# Reading a helical minibinder against elongation factor P

The target is bacterial elongation factor P, a protein that helps ribosomes through runs of proline; the sequence used here may be one domain of it.

Target sequence: MIAAADLRDGMVIKIEGELYRVIEAEYHAGGGQFGGMVFAKARNLRTQHIKEWRFNPNDKLEDVILERQEMEYLYTDGEDFYFMNPETFEQISLPREAIGHRERFLQPNMRIPVEMYEGAPVNVVFPEVVELRVVSAPPGLREHETSTYKTVILENGMEVLVPQFIKEGEVVRIEVETGRYLERVREVRKPGT

The binder is a 63-residue minibinder made of three helices.

Starting binder sequence: QFERALRDFRNVKSRAEKRRILRPYARRLVRLIRAARRNNSREAARQARRVRRLIERMQEAMQ

Predicted structure:
């Protein structure tokens, strides 16, 4: 149990039988009185939906610590996603809802943390940013195209808007939450090697 | 041959039945991966890659 005033980004709380990961919590002090308000935004781990609350600073919340297990992604049957413990070969699954749009970042044999609550899987821990190679970059309409962006196809099949200077074969950073292009990855080489 | 299995899979109309057909291949994949890793079996590893490619093609057929 923790006070709502002590909520921090990344904490997991349990409310009405559901687990939420805190995305942000803002404490608004009450001008020298005992008043005040905590605005909390959190993501339901089961559904990926965001919910917002207003708490009194002294409201007691059940905080939860999840256990992380490194798993190997196996396959999906369209409704569930299956993972294997690489040491025991035991399988677990999570419904598509719990994965959400992030399913496009799962690759066969990928090692990825799965969060467990009381022995049951509840979440897959995706990185905030992934690096993906451009496999198709169609040409612009004209050499002096004024459009800032073009659509490319990444190695995982995603279509993403990127700056015109991005070429086939380059690696780009993609924000997992939004699917948006962040920047180009440049290979850095030391002079003379 | 896996091509015949994939052709038959594509002709199945029900997603539920497609899921039922897929499960035995998934179990076979795990057995092959286990054999490949615990017994250092190159043959099991080779078969695991073949089964995995079949599963991936079946997944594409489910959309």
């Amino acid at each position: 149990m923790i006070a709502a005033a002590d909520l921090r980004d990344g904490m997991v709380i349990k409310i009405e039988g559901e687990l939420y990961r805190v995305i942000e919590a803002e404490y608004h002090a009450g001008g020298g009185q005992f008043g005040g308000m905590v605005f909390a935004k959190a993501r339901n781990l089961r559904t990926q939906h965001i919910k917002e609350w207003r708490f009194n600073p002294n409201d007691k919340l059940e905080d939860v610590i999840l256990e992380r297990q490194e798993m190997e992604y196996l396959y999906t049957d369209g409704e569930d996603f299956y993972f294997m413990n690489p040491e025991t070969f035991e399988q677990i699954s999570l419904p598509r809802e719990a994965i959400g749009h992030r399913e496009r970042f799962l690759q066969p044999n990928m090692r990825i943390p799965v969060e467990m609550y009381e022995g049951a899987p509840v979440n897959v821990v995706f990185p905030e940013v992934v690096e993906l190679r451009v496999v198709s970059a169609p040409p612009g309409l004209r050499e002096h195209e004024t459009s800032t962006y073009k659509t490319v196809i990444l190695e995982n099949g995603m279509e993403v808007l990127v700056p015109q200077f991005i070429k086939e074969g380059e690696v780009v950073r993609i924000e997992v939450e939004t699917g948006r292009y962040l920047e180009r990855v440049r290979e850095v080489r030391k002079p003379g090697t | 041959q896996f091509e015949r299995a994939l052709r038959d899979f594509r002709n199945v109309k029900s997603r539920a039945e497609k899921r039922r057909i897929l499960r035995p291949y998934a179990r076979r994949l795990v057995r092959l991966i286990r054999a490949a890793r615990r017994n250092n079996s190159r043959e099991a590893a080779r078969q695991a890659r073949r089964v995995r490619r079949l599963i991936e093609r079946m997944q594409e057929a489910m959309q």

The site on the target is a patch of strands with loops at its edges. The strand residues are E72, Y73, L74, Y75, T76, D80, Y82, M84, F89, Q91, N109 and R111; the loops add D77, G78, E79, P86 and P108. It offers greasy and aromatic surface (L74, Y75, M84, F89) next to a cluster of acids (D77, E79, D80), with another acid, E72, further along.

In the starting model, helices 2 and 3 of the binder make the contacts. Binder R19 faces the acids, L22, A26, I55 and Q59 surround the target's Y75, V30 and I33 lie against M84, and R37 and R52 reach E72 and N109.

Structures and outcomes alike, whether gains, losses or ties, are computed estimates, not measurements. Each step changed the working design, meaning the best-ranked version at that point, and a variant replaced it only if it ranked higher.

## Around Y75 and D77

The first step combined two substitutions, L22A and I55V. L22, on helix 2, packed against the target's Y75 and D77, while I55, on helix 3, packed against Y75 from the other side. The double variant is expected to be a much weaker binder, so the working design stayed as it was. The model did not settle on a reliable placement, so there are no new contacts to read. Both replacements are smaller, and a likely reason is that they fill less of the space beside Y75. The pair does not show which one mattered more.

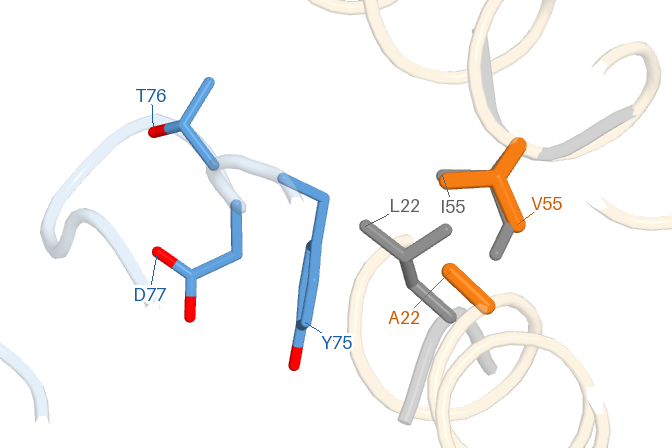
Close-up of L22A and I55V laid onto the earlier design's pose, with the old side chains gray, the new ones orange and the target's Y75, T76 and D77 blue. Each close-up shows one of several predicted models, with close polar atoms joined by dashes; the text follows the consensus of the predictions, so the two can differ.

The next step was M62N, near the end of helix 3, where the methionine packed against the target's D77. This variant is a poorer predicted binder, and the working design was kept. The asparagine had no dependable position in the model. It is shorter and more polar than methionine, so it probably gives up much of that packing.

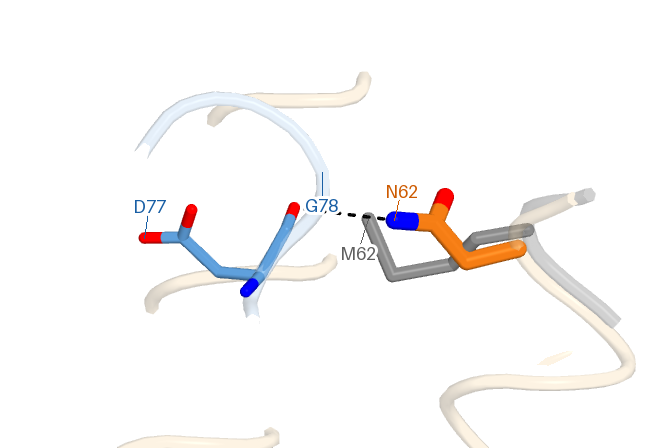
Close-up of M62N beside the target's D77 and G78.

## The arginines near E72 and N109

Two arginines changed together in the following step, R37K and R52L. R37, on helix 2, formed a salt bridge with the target's E72 and packed on F89, with the like charge of R111 close by. R52, on helix 3, hydrogen-bonded to the backbone of L74 and to N109, and packed on P108 and N109. Predicted binding is greatly reduced, and the substitutions were dropped. No trustworthy pose came out for either new residue. Lysine keeps the positive charge, but leucine cannot make R52's hydrogen bonds, which may be the larger loss; the pair alone cannot prove it.

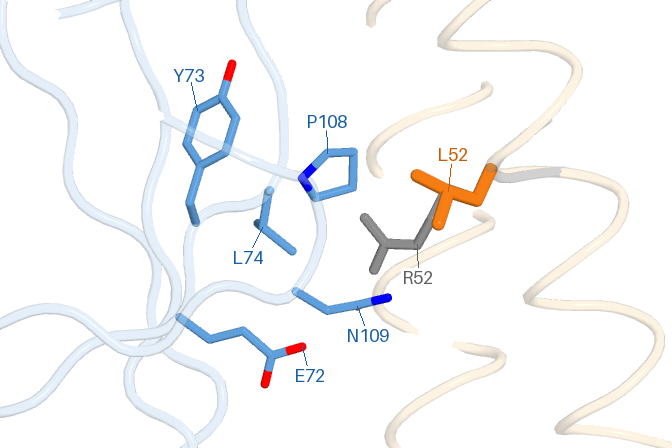
Close-up of R52L laid onto the earlier design's pose, with the target's E72, Y73, L74, P108 and N109.

R52Y then tested position 52 by itself, replacing the same arginine and its contacts with L74, P108 and N109. It too scores far below the working design, which remained unchanged. The tyrosine was not placed with confidence. Its ring is bulky and its hydroxyl polar, but it has neither the charge nor the several hydrogen-bonding groups of arginine, and that is the probable problem.

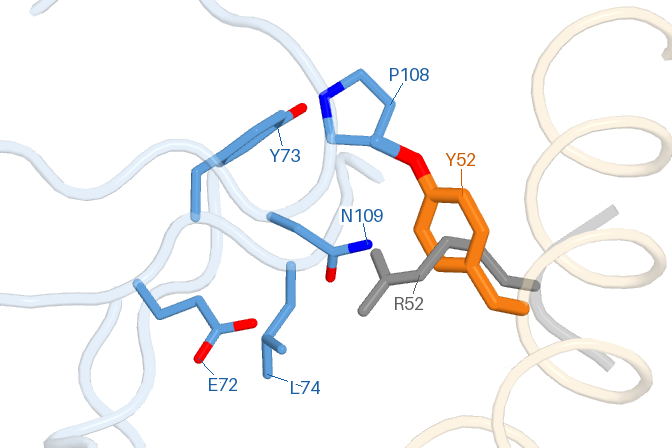
Close-up of R52Y beside the target's E72, Y73, L74, P108 and N109.

## Helices 2 and 3 at Y75 and T76

This step paired L22Q with Q59T. L22 packed on the target's Y75 and D77; Q59 packed on Y75 and T76 and hydrogen-bonded to the backbone of T76. The double variant is expected to be a much stronger binder, and it became the working design. T59 kept the hydrogen bond to T76's backbone and packed on T76 and D77, while Q22 made only light contact with Y75, T76 and D77. Elsewhere, binder E56 loosened its packing on P108. Both new side chains are polar, which may suit the exposed, polar end of this strand, but the contacts do not explain so large a gain, and the credit cannot be divided between the two.

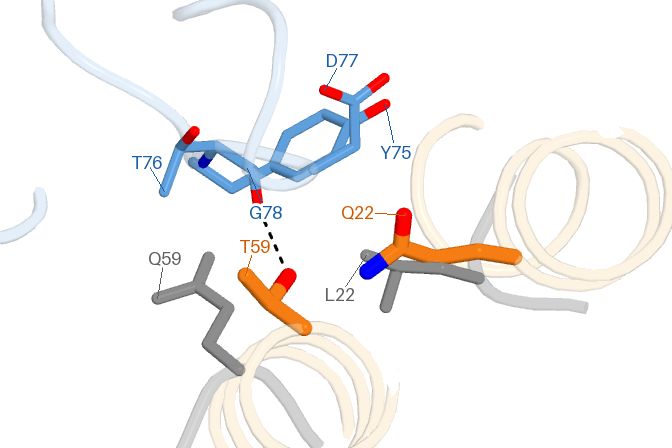
Close-up of L22Q and Q59T beside the target's Y75, T76, D77 and G78.

## The M84 face and the acidic loop

I33R came next. I33, in the middle of helix 2, lightly touched the target's L74, M84 and N109. The substitution is predicted to be strongly deleterious and was not carried forward. The arginine found no reliable position. A long, charged side chain is probably a poor replacement for isoleucine beside the greasy L74 and M84.

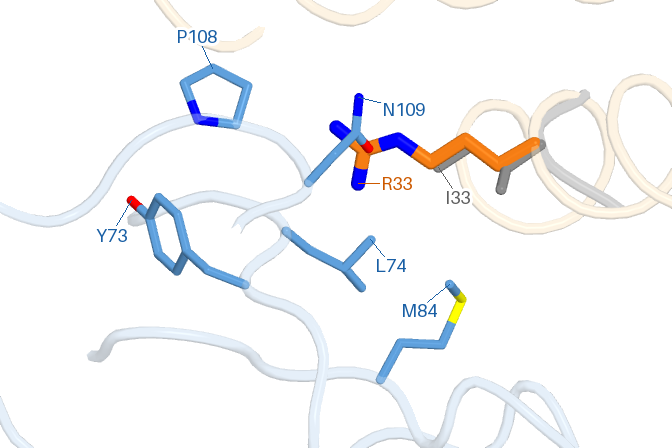
Close-up of I33R laid onto the earlier design's pose, with the target's Y73, L74, M84, P108 and N109.

R19Y changed the binder's arginine at the acidic loop. R19 packed on the target's D77 and E79 and formed salt bridges with D77, E79 and D80. The variant is a far poorer predicted binder, and R19 stayed. No contacts could be assigned to the tyrosine with confidence. Being neutral, it cannot pair with three acids, which is the simplest explanation.

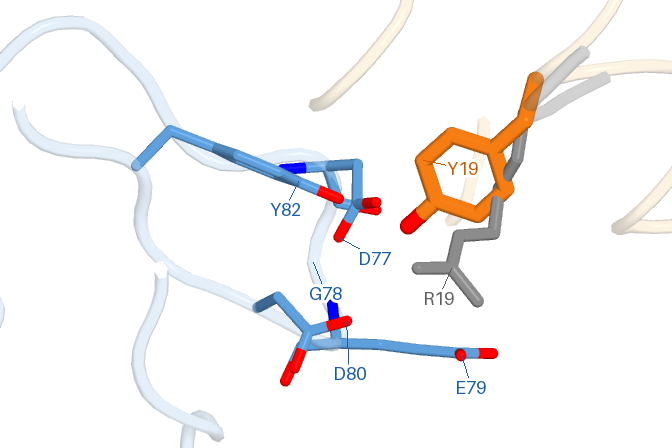
Close-up of R19Y laid onto the earlier design's pose, with the target's D77, G78, E79, D80 and Y82.

Two more residues at this end changed together, R15L and M62F. R15 formed a salt bridge with the target's E79, and M62 packed on D77. Predicted binding is much reduced, and the working design held. Here the new side chains did have contacts: L15 packed on G78 and E79, and F62 on D77 and G78. Around them, Q22 gained a hydrogen bond to the backbone of T76, R37 packed on F89 and R52 formed a salt bridge with E72, but V30 lost M84, and T59 lost both its hydrogen bond to T76's backbone and its packing on D77. Losing R15's charge opposite E79 may have contributed, though M62F could equally be to blame.

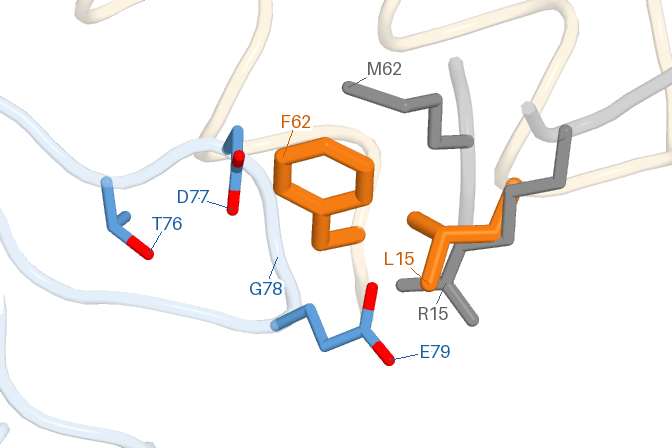
Close-up of R15L and M62F beside the target's T76, D77, G78 and E79.

## Helix 2 from Y82 to R111

R23K altered a helix 2 arginine that had no steady contact with the target. It is a better predicted binder, and lysine was carried forward. K23 lightly touched the target's Y82, and I33 now packed on M84. The positive charge is unchanged, so the small shift in contacts leaves the gain largely unexplained.

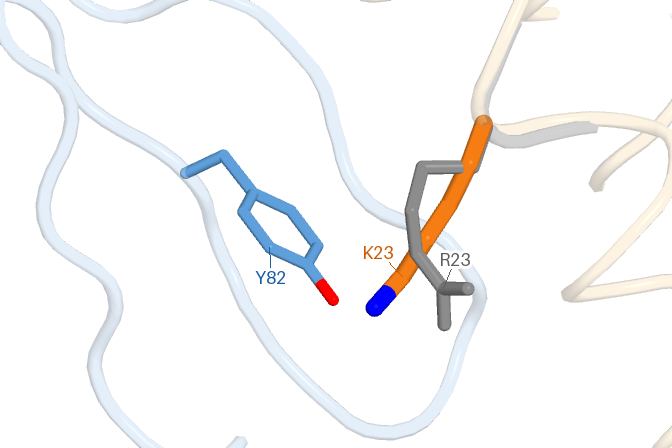
Close-up of R23K beside the target's Y82.

R19S and R37I were then made together. R19 held its salt bridges with the target's D77, E79 and D80; R37 held one with E72, near the like charge of R111. The double variant scores far below the working design and was set aside. Neither new residue was confidently placed. Both substitutions remove a positive charge that faced acids, a plausible cause, although their shares cannot be separated.

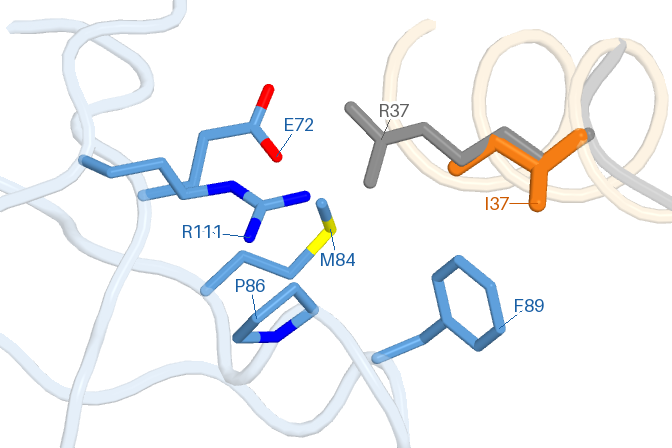
Close-up of R37I laid onto the earlier design's pose, with the target's E72, M84, P86, F89 and R111.

## The P108 corner and the strand beside it

E56Q changed a helix 3 residue that only grazed the target's P108. It is expected to be a much weaker binder, and E56 was retained. The model gave no firm pose for the glutamine. The two side chains are nearly the same size and differ mainly in charge; with so little contact to lose, the interface does not explain the drop.

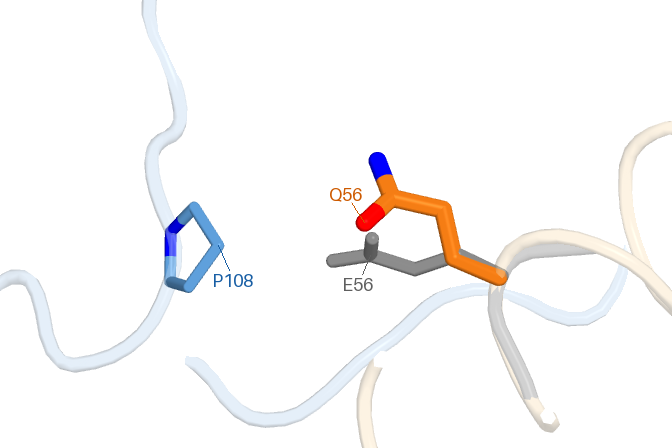
Close-up of E56Q laid onto the earlier design's pose, with the target's P108.

The next step joined V30G to R37K. V30 packed on the target's M84 and Q91, and R37 kept its salt bridge with E72. Together they are predicted to be strongly deleterious, and neither was kept. Both residues lacked a dependable placement. Glycine has no side chain to cover M84, a likely part of the loss, but the effect of R37K is not isolated here.

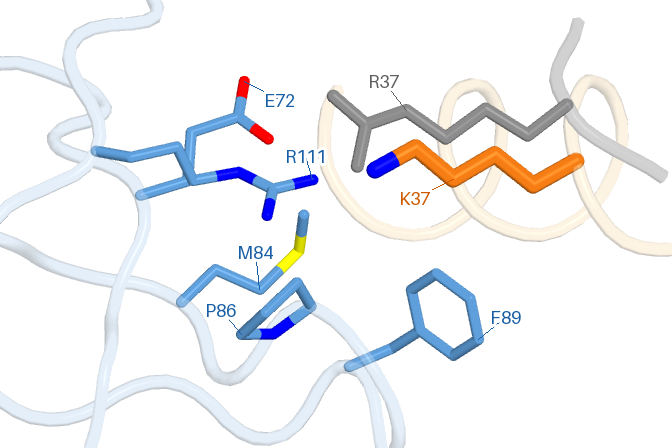
Close-up of R37K beside the target's E72, M84, P86, F89 and R111.

## Helix 1 and the Q91 side

R7E reversed a charge on helix 1, at a position with no steady target contact. Predicted binding is essentially unchanged, and the working design stayed in place. E7 made no steady contact either, though I33 lost its packing on M84 in this model. The distance of position 7 from the target probably explains its tolerance.

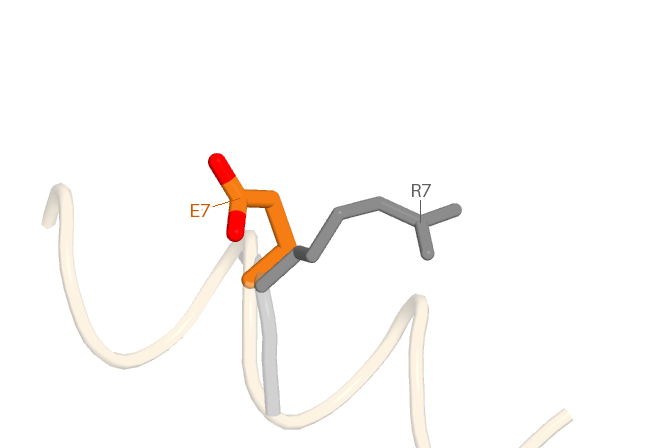
Close-up of R7E, with no target residue near enough to be drawn.

R27D also reversed a charge, this time on helix 2, where the arginine had no steady contact with the target. The variant is predicted to be beneficial and became the working design. D27 formed a hydrogen bond with the target's Q91, and V30 added packing on L74. The new polar contact with Q91 is a reasonable, if partial, explanation.

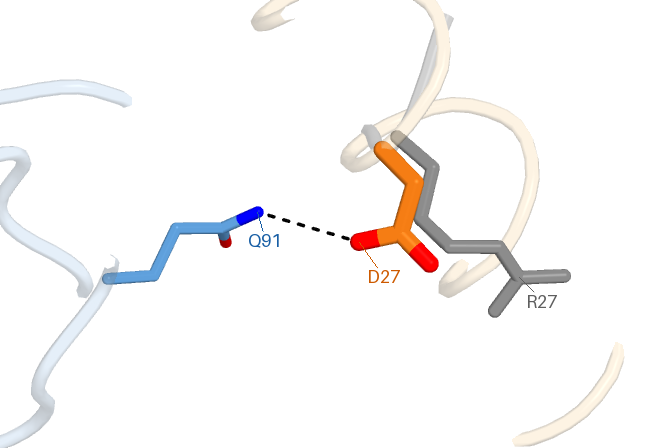
Close-up of R27D beside the target's Q91.

## Between M84 and P108

I33R and E56Q were next combined. I33 packed on the target's M84, and E56 lightly touched P108. This pair is a far poorer predicted binder, so the working design was unaltered. Neither residue settled into a reliable pose. Placing a charge against M84 is again a likely contributor, with E56Q's share unclear.

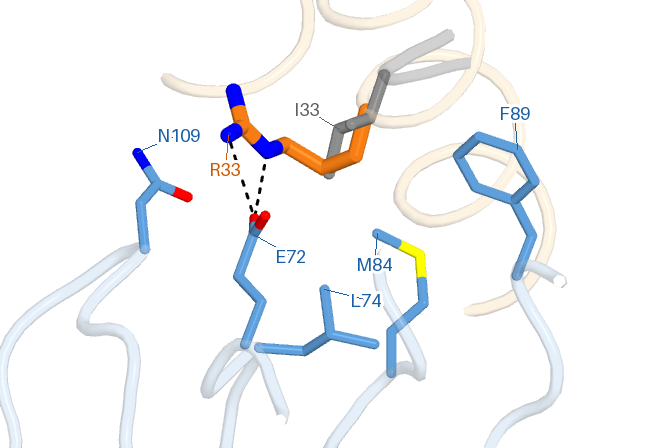
Close-up of I33R beside the target's E72, L74, M84, F89 and N109.

N40G was then paired with E56Q. N40, in a loop, had no steady target contact, and E56 still only brushed P108. The result is predicted to be neutral, and the pair was not adopted. G40 also made no steady contact, Q56 touched P108 as lightly as the glutamate had, and R38 gained a hydrogen bond to the backbone of the target's E87. The near-identical contacts at both positions fit a neutral result, but they do not reveal why E56Q fared so differently alone.

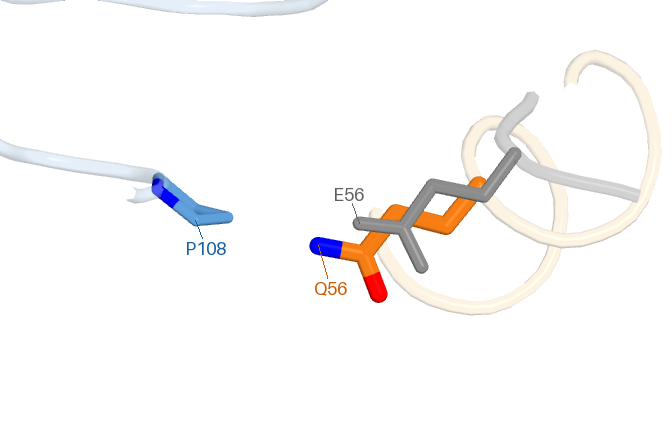
Close-up of E56Q beside the target's P108.

The following step combined I33R with R52F. I33 packed on the target's M84; R52 hydrogen-bonded to N109 and to the backbone of L74, and packed on P108. The variant is expected to be a weaker binder, and both original residues remained. Yet R33 looked busy: it formed a salt bridge with E72, hydrogen bonds to N109 and the backbone of Y73, and packing on L74, M84 and N109. F52 packed on Y73, Y75 and P108. L29 gained L74, and R37 gained F89 and a hydrogen bond to the backbone of P86, while Q22 lost Y75, D27 lost its hydrogen bond to Q91 and V30 lost F89. Phenylalanine cannot replace R52's hydrogen bonds, which may outweigh the new contacts.

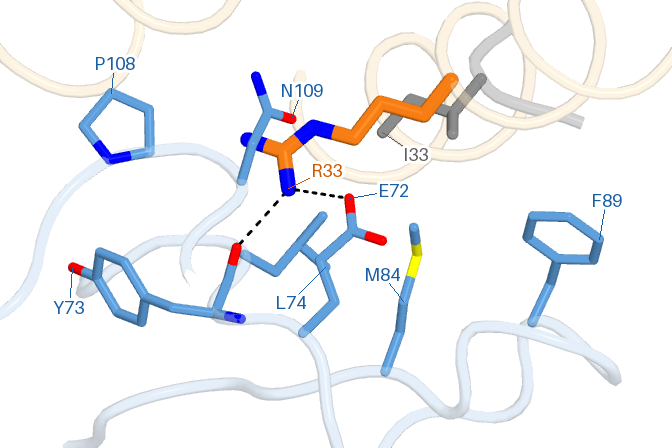
Close-up of I33R beside the target's E72, Y73, L74, M84, F89, P108 and N109.

## The assembled interface

The best design overall is the one that carries L22Q, Q59T, R23K and R27D. It is expected to be a much stronger binder than the starting design, and its modelled interface is confident.

Best design sequence: QFERALRDFRNVKSRAEKRRIQKPYADRLVRLIRAARRNNSREAARQARRVRRLIERMTEAMQ

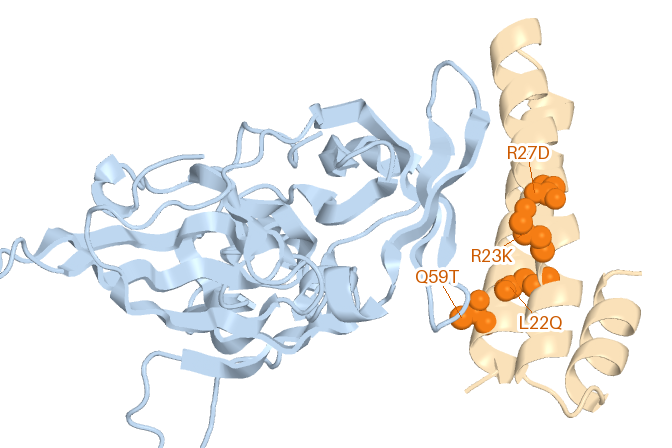
The whole final complex, with the target pale blue, the binder pale orange and the side chains that differ from the start shown as orange spheres.

## What this target wants from a binder

The predictions favor positive charge opposite the acidic loop. Binder R19 is the clearest case: tyrosine there was predicted to be far worse, and serine fared no better alongside R37I. R15 may help in the same way, but it was changed only together with M62.

At position 52 the predictions favor arginine, which can hydrogen-bond to N109 and the backbone of L74. Tyrosine alone scored far lower, and leucine and phenylalanine also lost within pairs. R37, facing E72, looks worth keeping, but it was never tested alone.

Against M84, position 33 should stay greasy. Arginine lost there alone and in two pairs, even when it was modelled with many contacts, so a longer list of contacts is no guarantee of a better prediction. V30 probably needs its side chain too, though glycine was tried only alongside R37K.

Around Y75 to D77, the combination of Q22 and T59 is favored, while shrinking L22 and I55 together was not. Methionine at 62 is preferred to asparagine; the phenylalanine result is clouded by R15L. At the rim of helix 2, K23 and D27 are both favored, the latter with a hydrogen bond to Q91.

Position 7, far from the target, appears tolerant. Position 56 is best left as glutamate for now, because glutamine gave conflicting predictions. Above all, the predictions advise against removing the charge of R19, replacing R52 or placing a charge at position 33.